The target is a CHRD domain-containing protein from Burkholderiales, and the sequence used here may be just one domain of it.

Target sequence: MLTACSGGGALSSNTLTASLNGAQEIPPNASAATANGMATVDMATQVLTATVTSTGMAGTAAHIHNGAPGTNGPVVFPLTETPAGSGRWSTTVTLSGEELHLLQSGNYYFNIHSLIFPNGEIRGQIMARQPTRGGY

Starting binder, a 73-residue minibinder: SKRTLREVAIALVRAGPSAAMIERLAPQFAELKAQLKPGEDRVSKDEVRRAMSFYLPKKERRTALRVLERLFQ

Co-folded model of the target and the binder:
């Protein structure tokens, strides 16, 4: 008897995550707010679905920016808060080849703005899941 | 009574201001923060109201004042 586990091998998607806090802002801040971000790319279509869920703040805007860790960079994609005031931000966009490359190389970050921090209260780089074994 | 700048900011944003209203409020908060003594993070209703009165159109000012009245009860 052959037993086969057909796991998610049929999915052609790539998932990246982010942990947002004030310490990653430039300049850093001491905000206690945090957020978790996720970016899933369908590799066949290059459609990105990005979500960020924040706590401890009321965001005025959220974006994906192009910038390496420790640098500030331009807005690439705005996110929409749905429902308004929920702290849940999302976007769906089709990526160019260059945009996909920048995302996968860790050059994109989420940023959430607030009234007190109009240039950004919390920030996190969008990174591929780190392997737990052999990851150095 | 007093509230933190953060409490005031959260209350104003949760009232659902337009993007234009947000743009006008941000410099008012920066100016208000700059006028506080080092280490101070609390403001009175009157301090916030005065900071806002020069920068908001009438309708937006009414919205902001309603929020402040509720917050500072």
């Amino acid at each position: 008897m052959l037993t086969a586990c057909s796991g998610g091998g049929a999915l052609s998607s790539n998932t990246l995550t982010a942990s947002l806090n004030g310490a990653q802002e430039i300049p850093p801040n001491a905000s206690a707010a945090t957020a978790n971000g996720m970016a899933t790319v369908d590799m066949a279509t290059q459609v990105l679905t990005a979500t960020v869920t924040s706590t401890g703040m009321a965001g005025t805007a959220a974006h994906i920016h192009n910038g390496a860790p420790g640098t500030n960079g331009p807005v690439v994609f705005p996110l929409t808060e749905t429902p308004a005031g929920s702290g849940r931000w999302s976007t769906t966009v089709t990526l160019s080849g260059e945009e996909l490359h920048l995302l996968q190389s860790g050059n994109y970050y989420f940023n959430i703005h607030s009234l007190i921090f109009p240039n950004g209260e919390i920030r996190g780089q969008i990174m591929a899941r780190q392997p737990t074994r052999g990851g150095y | 009574s007093k509230r933190t700048l953060r409490e005031v900011a959260i209350a104003l944003v949760r009232a659902g201001p337009s993007a234009a209203m947000i743009e006008r409020l941000a410099p008012q908060f920066a100016e208000l923060k700059a006028q506080l003594k080092p280490g101070e993070d609390r403001v009175s209703k009157d301090e916030v109201r005065r900071a806002m009165s020069f920068y908001l159109p009438k309708k937006e000012r009414r919205t902001a004042l309603r929020v402040l009245e509720r917050l500072f009860q």

The site is mostly loop, including target G56 to G59 and L115 to P118, with T60 and E121 on strands. The binder faces it with its first two helices. All structures and outcomes here are computed predictions, and none has been tested experimentally. Each variant is compared with the parent, meaning the best design so far, and every edit is to the binder.

Problem: Q28 in helix 2 and P57 in a loop make no steady contact with the target. What do Q28L and P57L do together?

Solution: The variant ranks higher and becomes the parent. Neither leucine settles against the target, and binder L12 stops packing on target L115, so the contacts do not explain the gain.

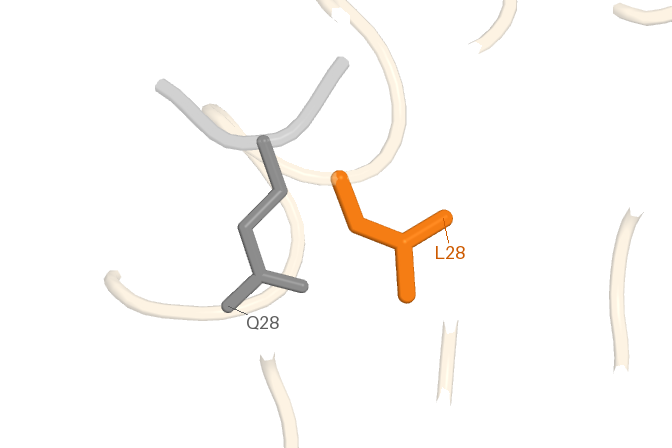
Q28L, with the old side chain gray and the new one orange; target residues, blue in these close-ups, are too distant to appear. Dashes in these pictures mark polar contacts in a single prediction; the text follows the consensus of the predictions, so the two can differ.

Problem: R14 in helix 1 grazes target G85, and L25 in helix 2 packs on target L115. How does R14L with L25I fare?

Solution: It ranks far lower, and the parent stays. L14 packs on target G85 and I25 still meets target L115. The lost charge or isoleucine's different branching might be costly, but the contacts show no clear cause.

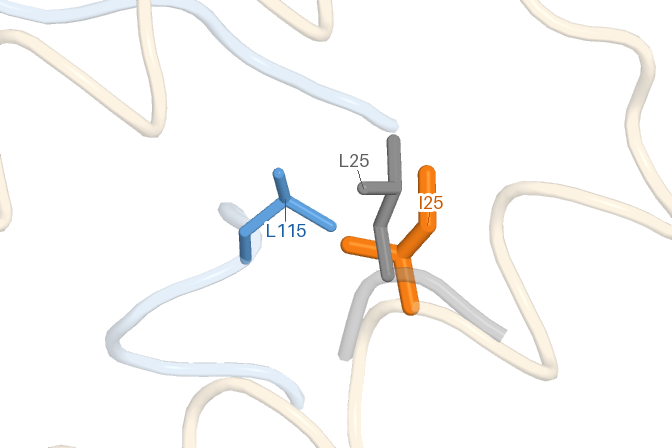
L25I beside target L115.

Problem: R6 in helix 1 hydrogen-bonds to the backbone of target G56 and forms a salt bridge with target E121. What happens with R6S?

Solution: This is a poorer predicted binder and is dropped. S6 only brushes target I116, although binder L5 now packs there. Serine is uncharged and probably too short to reach either of arginine's polar partners.

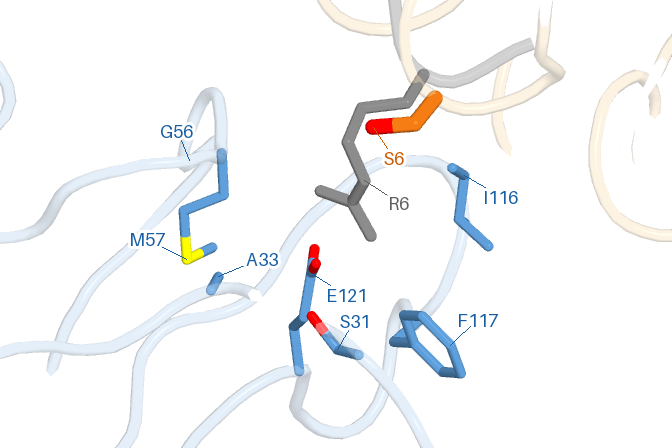
R6S among target S31, G56, I116 and E121.

Problem: In the parent, L5 in helix 1 lightly touches target I116, and A26 in helix 2 lightly touches target L115. What comes of L5Y with A26P?

Solution: The ranking is about level, so the parent is kept. Y5 packs on target I116, and P26 on target L115 and P118. Proline's cost to a helix may offset the added packing.

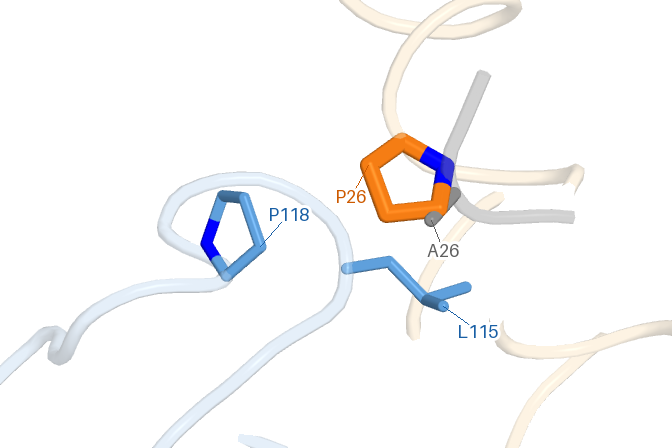
A26P beside target L115 and P118.

Problem: R6 holds target G56 and E121, while I10, a helical turn along, packs on target A58. What about R6M with I10F?

Solution: The variant ranks far lower and is set aside. No reliable binding pose emerges. Methionine cannot replace arginine's polar bonds, and phenylalanine may crowd the target loop; either could be responsible.

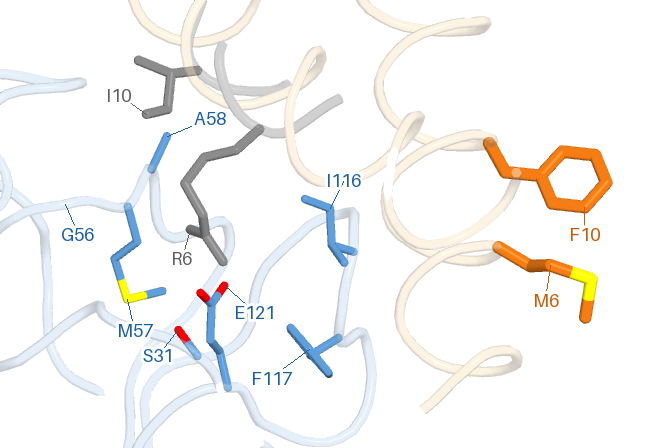
R6M and I10F overlaid on the parent's pose, near target G56, A58 and E121.

Problem: V13 in helix 1 rests on target A58 and L115, and K33 in helix 2 skims target I116 and F117. How do V13I and K33S affect the design?

Solution: They give a much poorer predicted binder, and neither is kept. Its placement on the target is uncertain. The extra carbon at 13 may not fit, or the lysine may matter more than its light touch suggests.

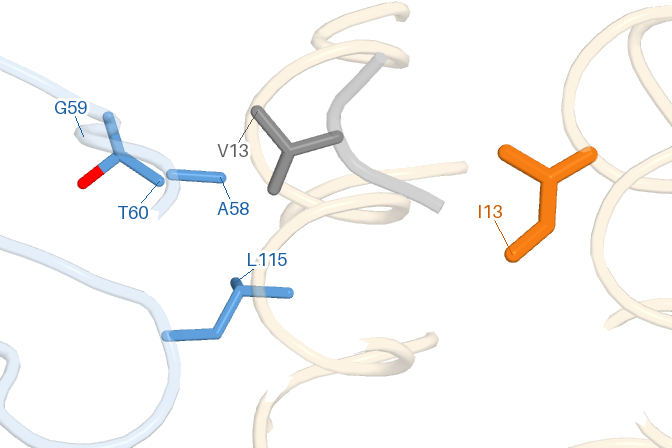
V13I overlaid on the parent's pose, near target A58, T60 and L115.

Problem: R6 bonds to target G56 and E121, and L25 lies against target L115. Where does R6P with L25A rank?

Solution: Far below the parent, which stays. The prediction finds no convincing complex. Proline removes the polar bonds and may distort helix 1, while alanine gives up most of a hydrophobic side chain.

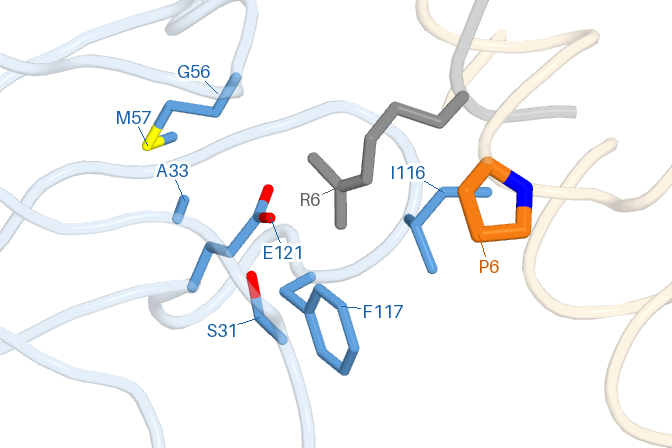
R6P near target G56, I116 and E121.

Problem: In helix 2, L25 packs on target L115 and K33 just reaches target I116 and F117. What follows from L25Y with K33M?

Solution: The variant ranks much lower and is discarded. It has no dependable pose. Tyrosine may be too bulky at 25, and methionine keeps much of lysine's length without its charge, but the two effects cannot be separated.

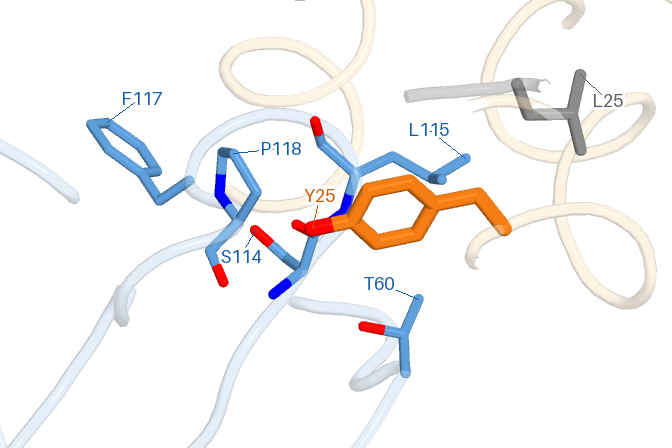
L25Y overlaid on the parent's pose, near target T60, L115 and P118.

Problem: R6 pairs with target G56 and E121, and I22 in helix 2 packs on target T60. What is the effect of R6Q with I22Q?

Solution: The design ranks lower, leaving the parent in place. Q6 hydrogen-bonds to the target's G56 backbone and E121 and packs on its M57 and I116, while Q22 only grazes its T60 and L115. Binder L5 and K33 gain contact with target I116, but binder A9 loses its packing on target L115. A neutral hydrogen bond may be a weak substitute for the salt bridge, though looser packing could also account for the drop.

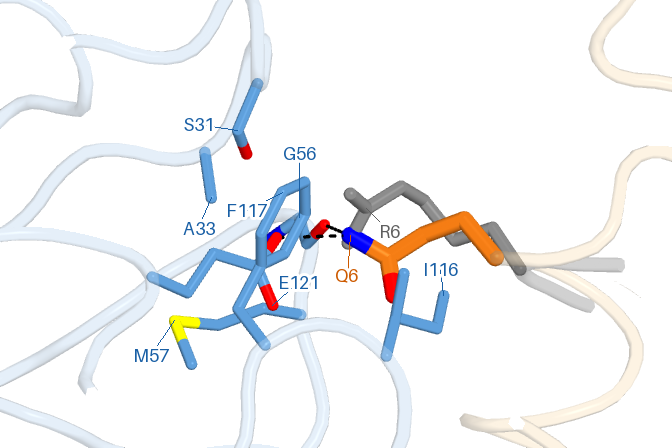
R6Q among target G56, M57, I116 and E121.

Problem: In helix 1, A9 sits against target L115 and I116, and I10 against target A58. How does A9P with I10Y compare?

Solution: It is a far poorer predicted binder and goes no further. No pose is predicted with confidence. A mid-helix proline breaks backbone hydrogen bonding, and tyrosine may be too large beside the target loop.

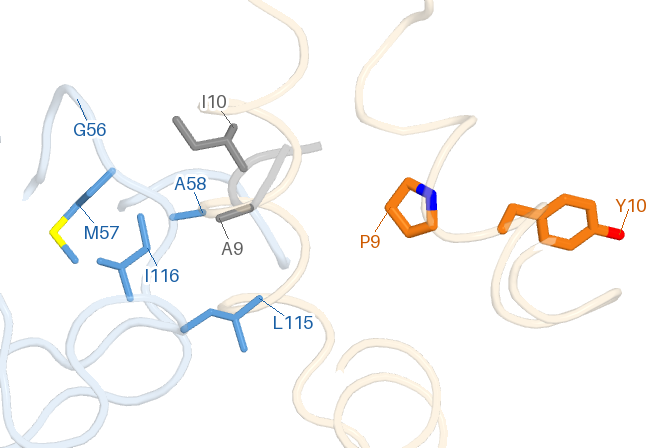
A9P and I10Y overlaid on the parent's pose, near target A58, L115 and I116.

Problem: Y55 in helix 3 and T63 in helix 4 have no lasting contact with the target. What do Y55R and T63S bring?

Solution: A higher ranking, and both edits pass into the new parent. Neither new residue engages the target, so any benefit is presumably indirect, perhaps through the binder's own fold.

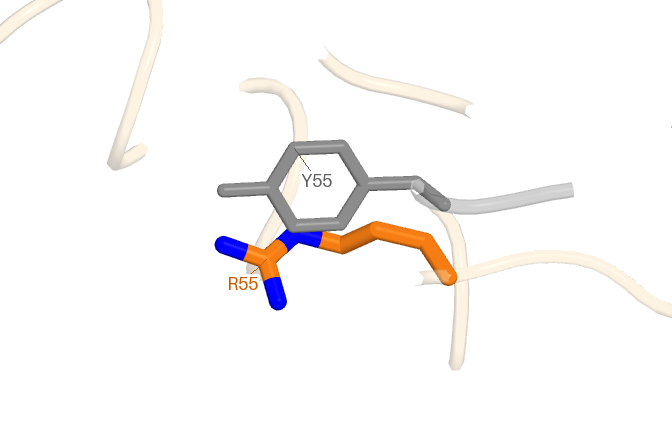
Y55R, with no target residue near enough to draw.

Problem: A26 in helix 2 makes only glancing contact with target L115 and P118. What does A26I do?

Solution: It yields a better predicted binder, which takes over as the parent. I26 packs on target P118. The larger hydrophobic side chain probably fills space beside that ring without the backbone penalty that proline brought to this position.

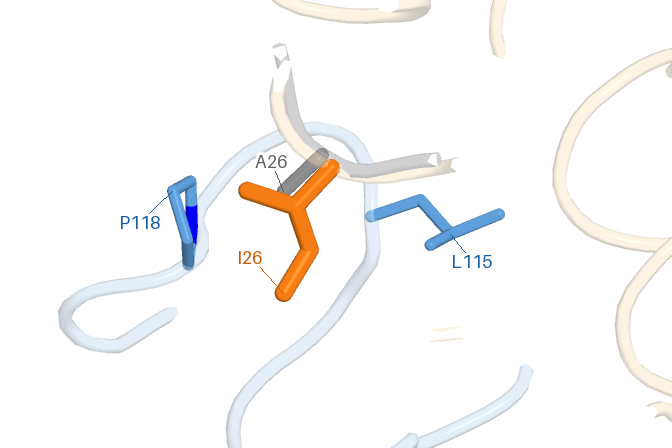
A26I beside target L115 and P118.

Problem: R14 in helix 1 now brushes target M57. How does the design respond to R14Q?

Solution: Its ranking is essentially unchanged, and R14 stays. Q14 skims target A58 and G85, and binder L5 loses its packing on target I116. Charge seems dispensable at this edge position, so the earlier fall with R14L and L25I more likely reflects leucine at 14 or isoleucine at 25.

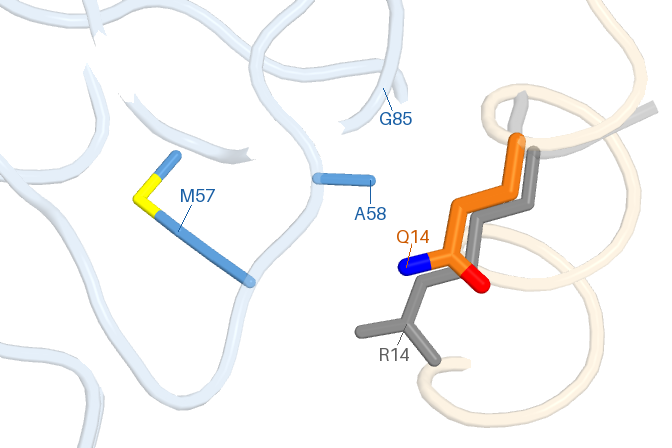
R14Q near target M57, A58 and G85.

Problem: In helix 2, I26 packs on target P118 and F29 on target L115. What results from I26V with F29N?

Solution: The variant ranks lower and is not kept. Both new residues retain those partners, but helix 1 rearranges its contacts: R6 gains packing on target I116 and V13 on target T60, while L5 leaves target I116, I10 leaves target M57, and R6 loses a hydrogen bond to target S31. Smaller side chains, one of them polar, probably cover this hydrophobic patch less well.

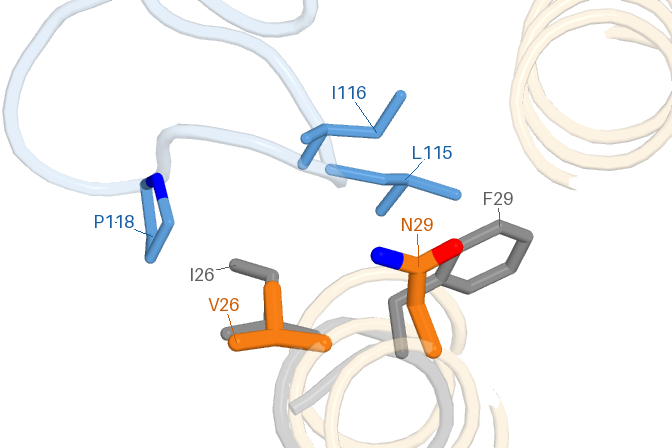
F29N and I26V near target L115, I116 and P118.

Problem: A9 in helix 1 packs on target L115 and I116. What happens with A9W?

Solution: It ranks far below the parent and is dropped. The binder adopts a different pose, with W9 on target A68, P69 and M127 and hydrogen-bonded to the backbone of target G106. The original interface apparently has no room for tryptophan here.

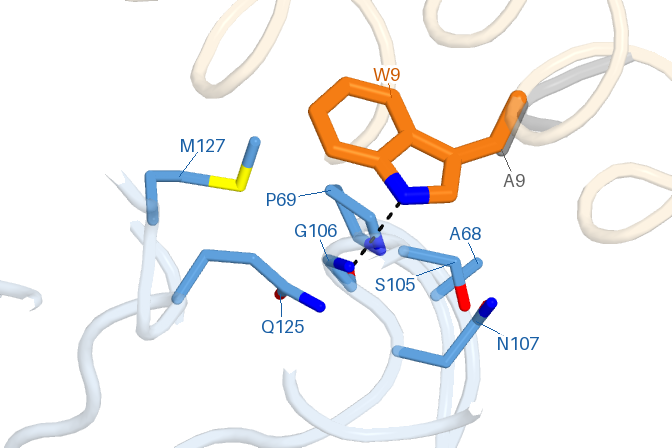
A9W with the two designs superimposed, near target A68, P69, G106 and M127.

Problem: In this parent, R6 bonds to target S31, G56 and E121, and K33 packs on target I116. How does R6Q with K33E fare?

Solution: Predicted binding is much poorer, so the parent stands. The binder has no trustworthy placement. R6Q kept a pose when paired with I22Q in an earlier parent, which casts suspicion on the charge reversal at 33 without proving it responsible.

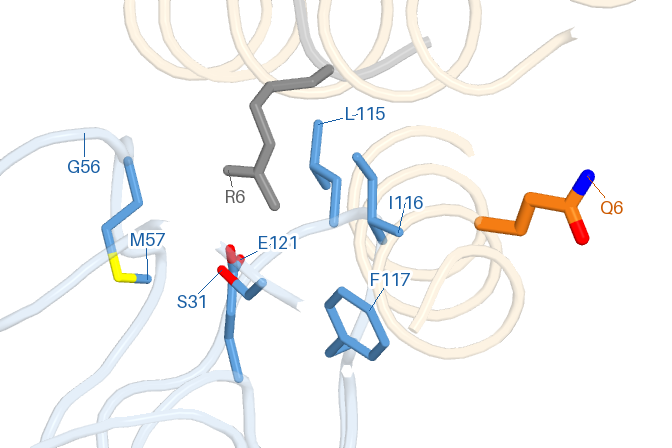
R6Q overlaid on the parent's pose, near target S31, G56 and E121.

Problem: L5 in helix 1 rests on target I116, and I22 in helix 2 on target T60. What do L5F and I22T change?

Solution: The ranking falls, and both edits are left behind. F5 and T22 keep the same partners. Binder R6 loses its bond to target S31 but packs on target I116, and binder V13 gains target T60. Both variants with a polar residue at 22 rank lower, hinting that isoleucine suits it, though neither tests that alone.

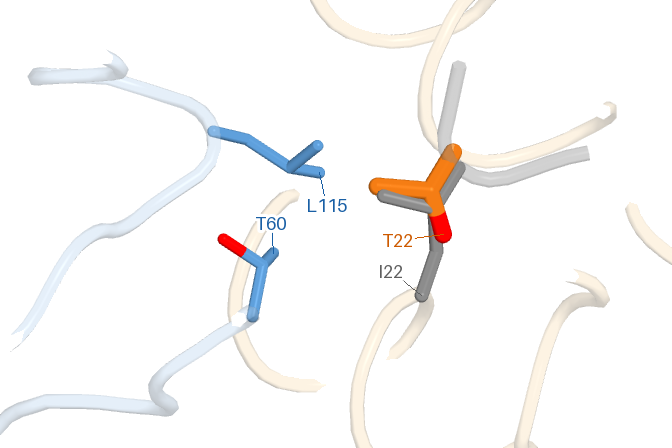
I22T beside target T60 and L115.

Problem: R55 in helix 3 has no steady target contact. What does R55Y, restoring the starting residue, do?

Solution: The variant ranks about the same, and the parent keeps R55. Y55 also stays off the target, while binder L5 loses target I116 and binder R6 loses target S31. The earlier gain may therefore owe more to T63S, which is never tried alone.

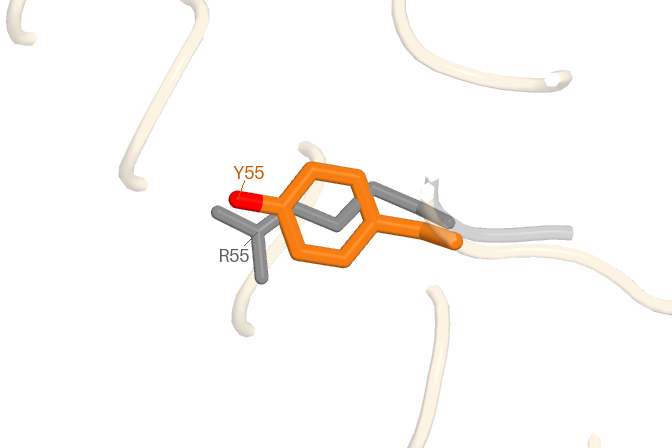
R55Y, with no target residue close enough to show.

Problem: K33 in helix 2 packs on target I116. What is the outcome of K33I?

Solution: The variant ranks far lower and is not adopted. No credible pose remains. Serine, methionine and glutamate here accompanied the same result, and this single edit shows that replacing the lysine can be enough. Its long, flexible, charged side chain probably matters, although packing on target I116 does not explain why.

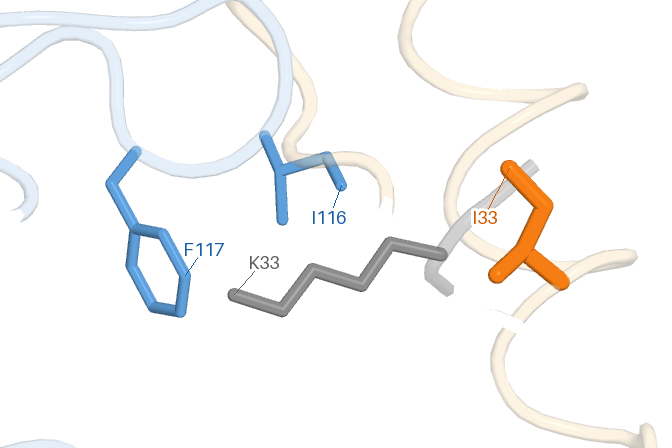
K33I overlaid on the parent's pose, near target I116 and F117.

The best design overall carries A26I, Q28L, Y55R, P57L and T63S. It ranks far higher than the start, and its interface is predicted with confidence.

Final binder: SKRTLREVAIALVRAGPSAAMIERLIPLFAELKAQLKPGEDRVSKDEVRRAMSFRLLKKERRSALRVLERLFQ

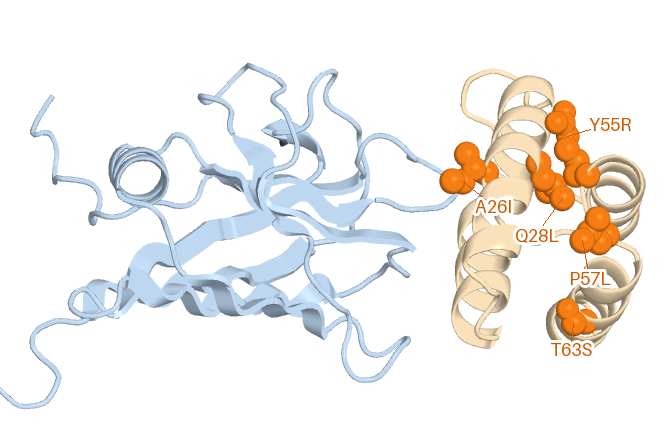
The final complex, with the target pale blue, the binder pale orange and side chains changed from the start as orange spheres.

Against this target, the predictions favor a hydrophobic face with a long, positive side chain at binder positions 6 and 33. Arginine at 6 reaches target S31, the G56 backbone and E121, and lysine at 33 lies on target I116. Position 9 appears to need a small residue against target L115 and I116, and isoleucine at 26 improves on alanine beside target P118.

The remaining packing comes from binder L5 on target I116, I10 and V13 along target M57, A58 and L115, I22 on target T60, and L25 and F29 on target L115. These are best kept hydrophobic and near their present size, though the evidence comes from paired edits and position 5 may tolerate a ring. Glutamine at 14 and tyrosine at 55 make little difference. The predictions disfavor replacing binder R6 or K33, putting proline in helix 1, and placing bulky rings at 9, 10 or 25.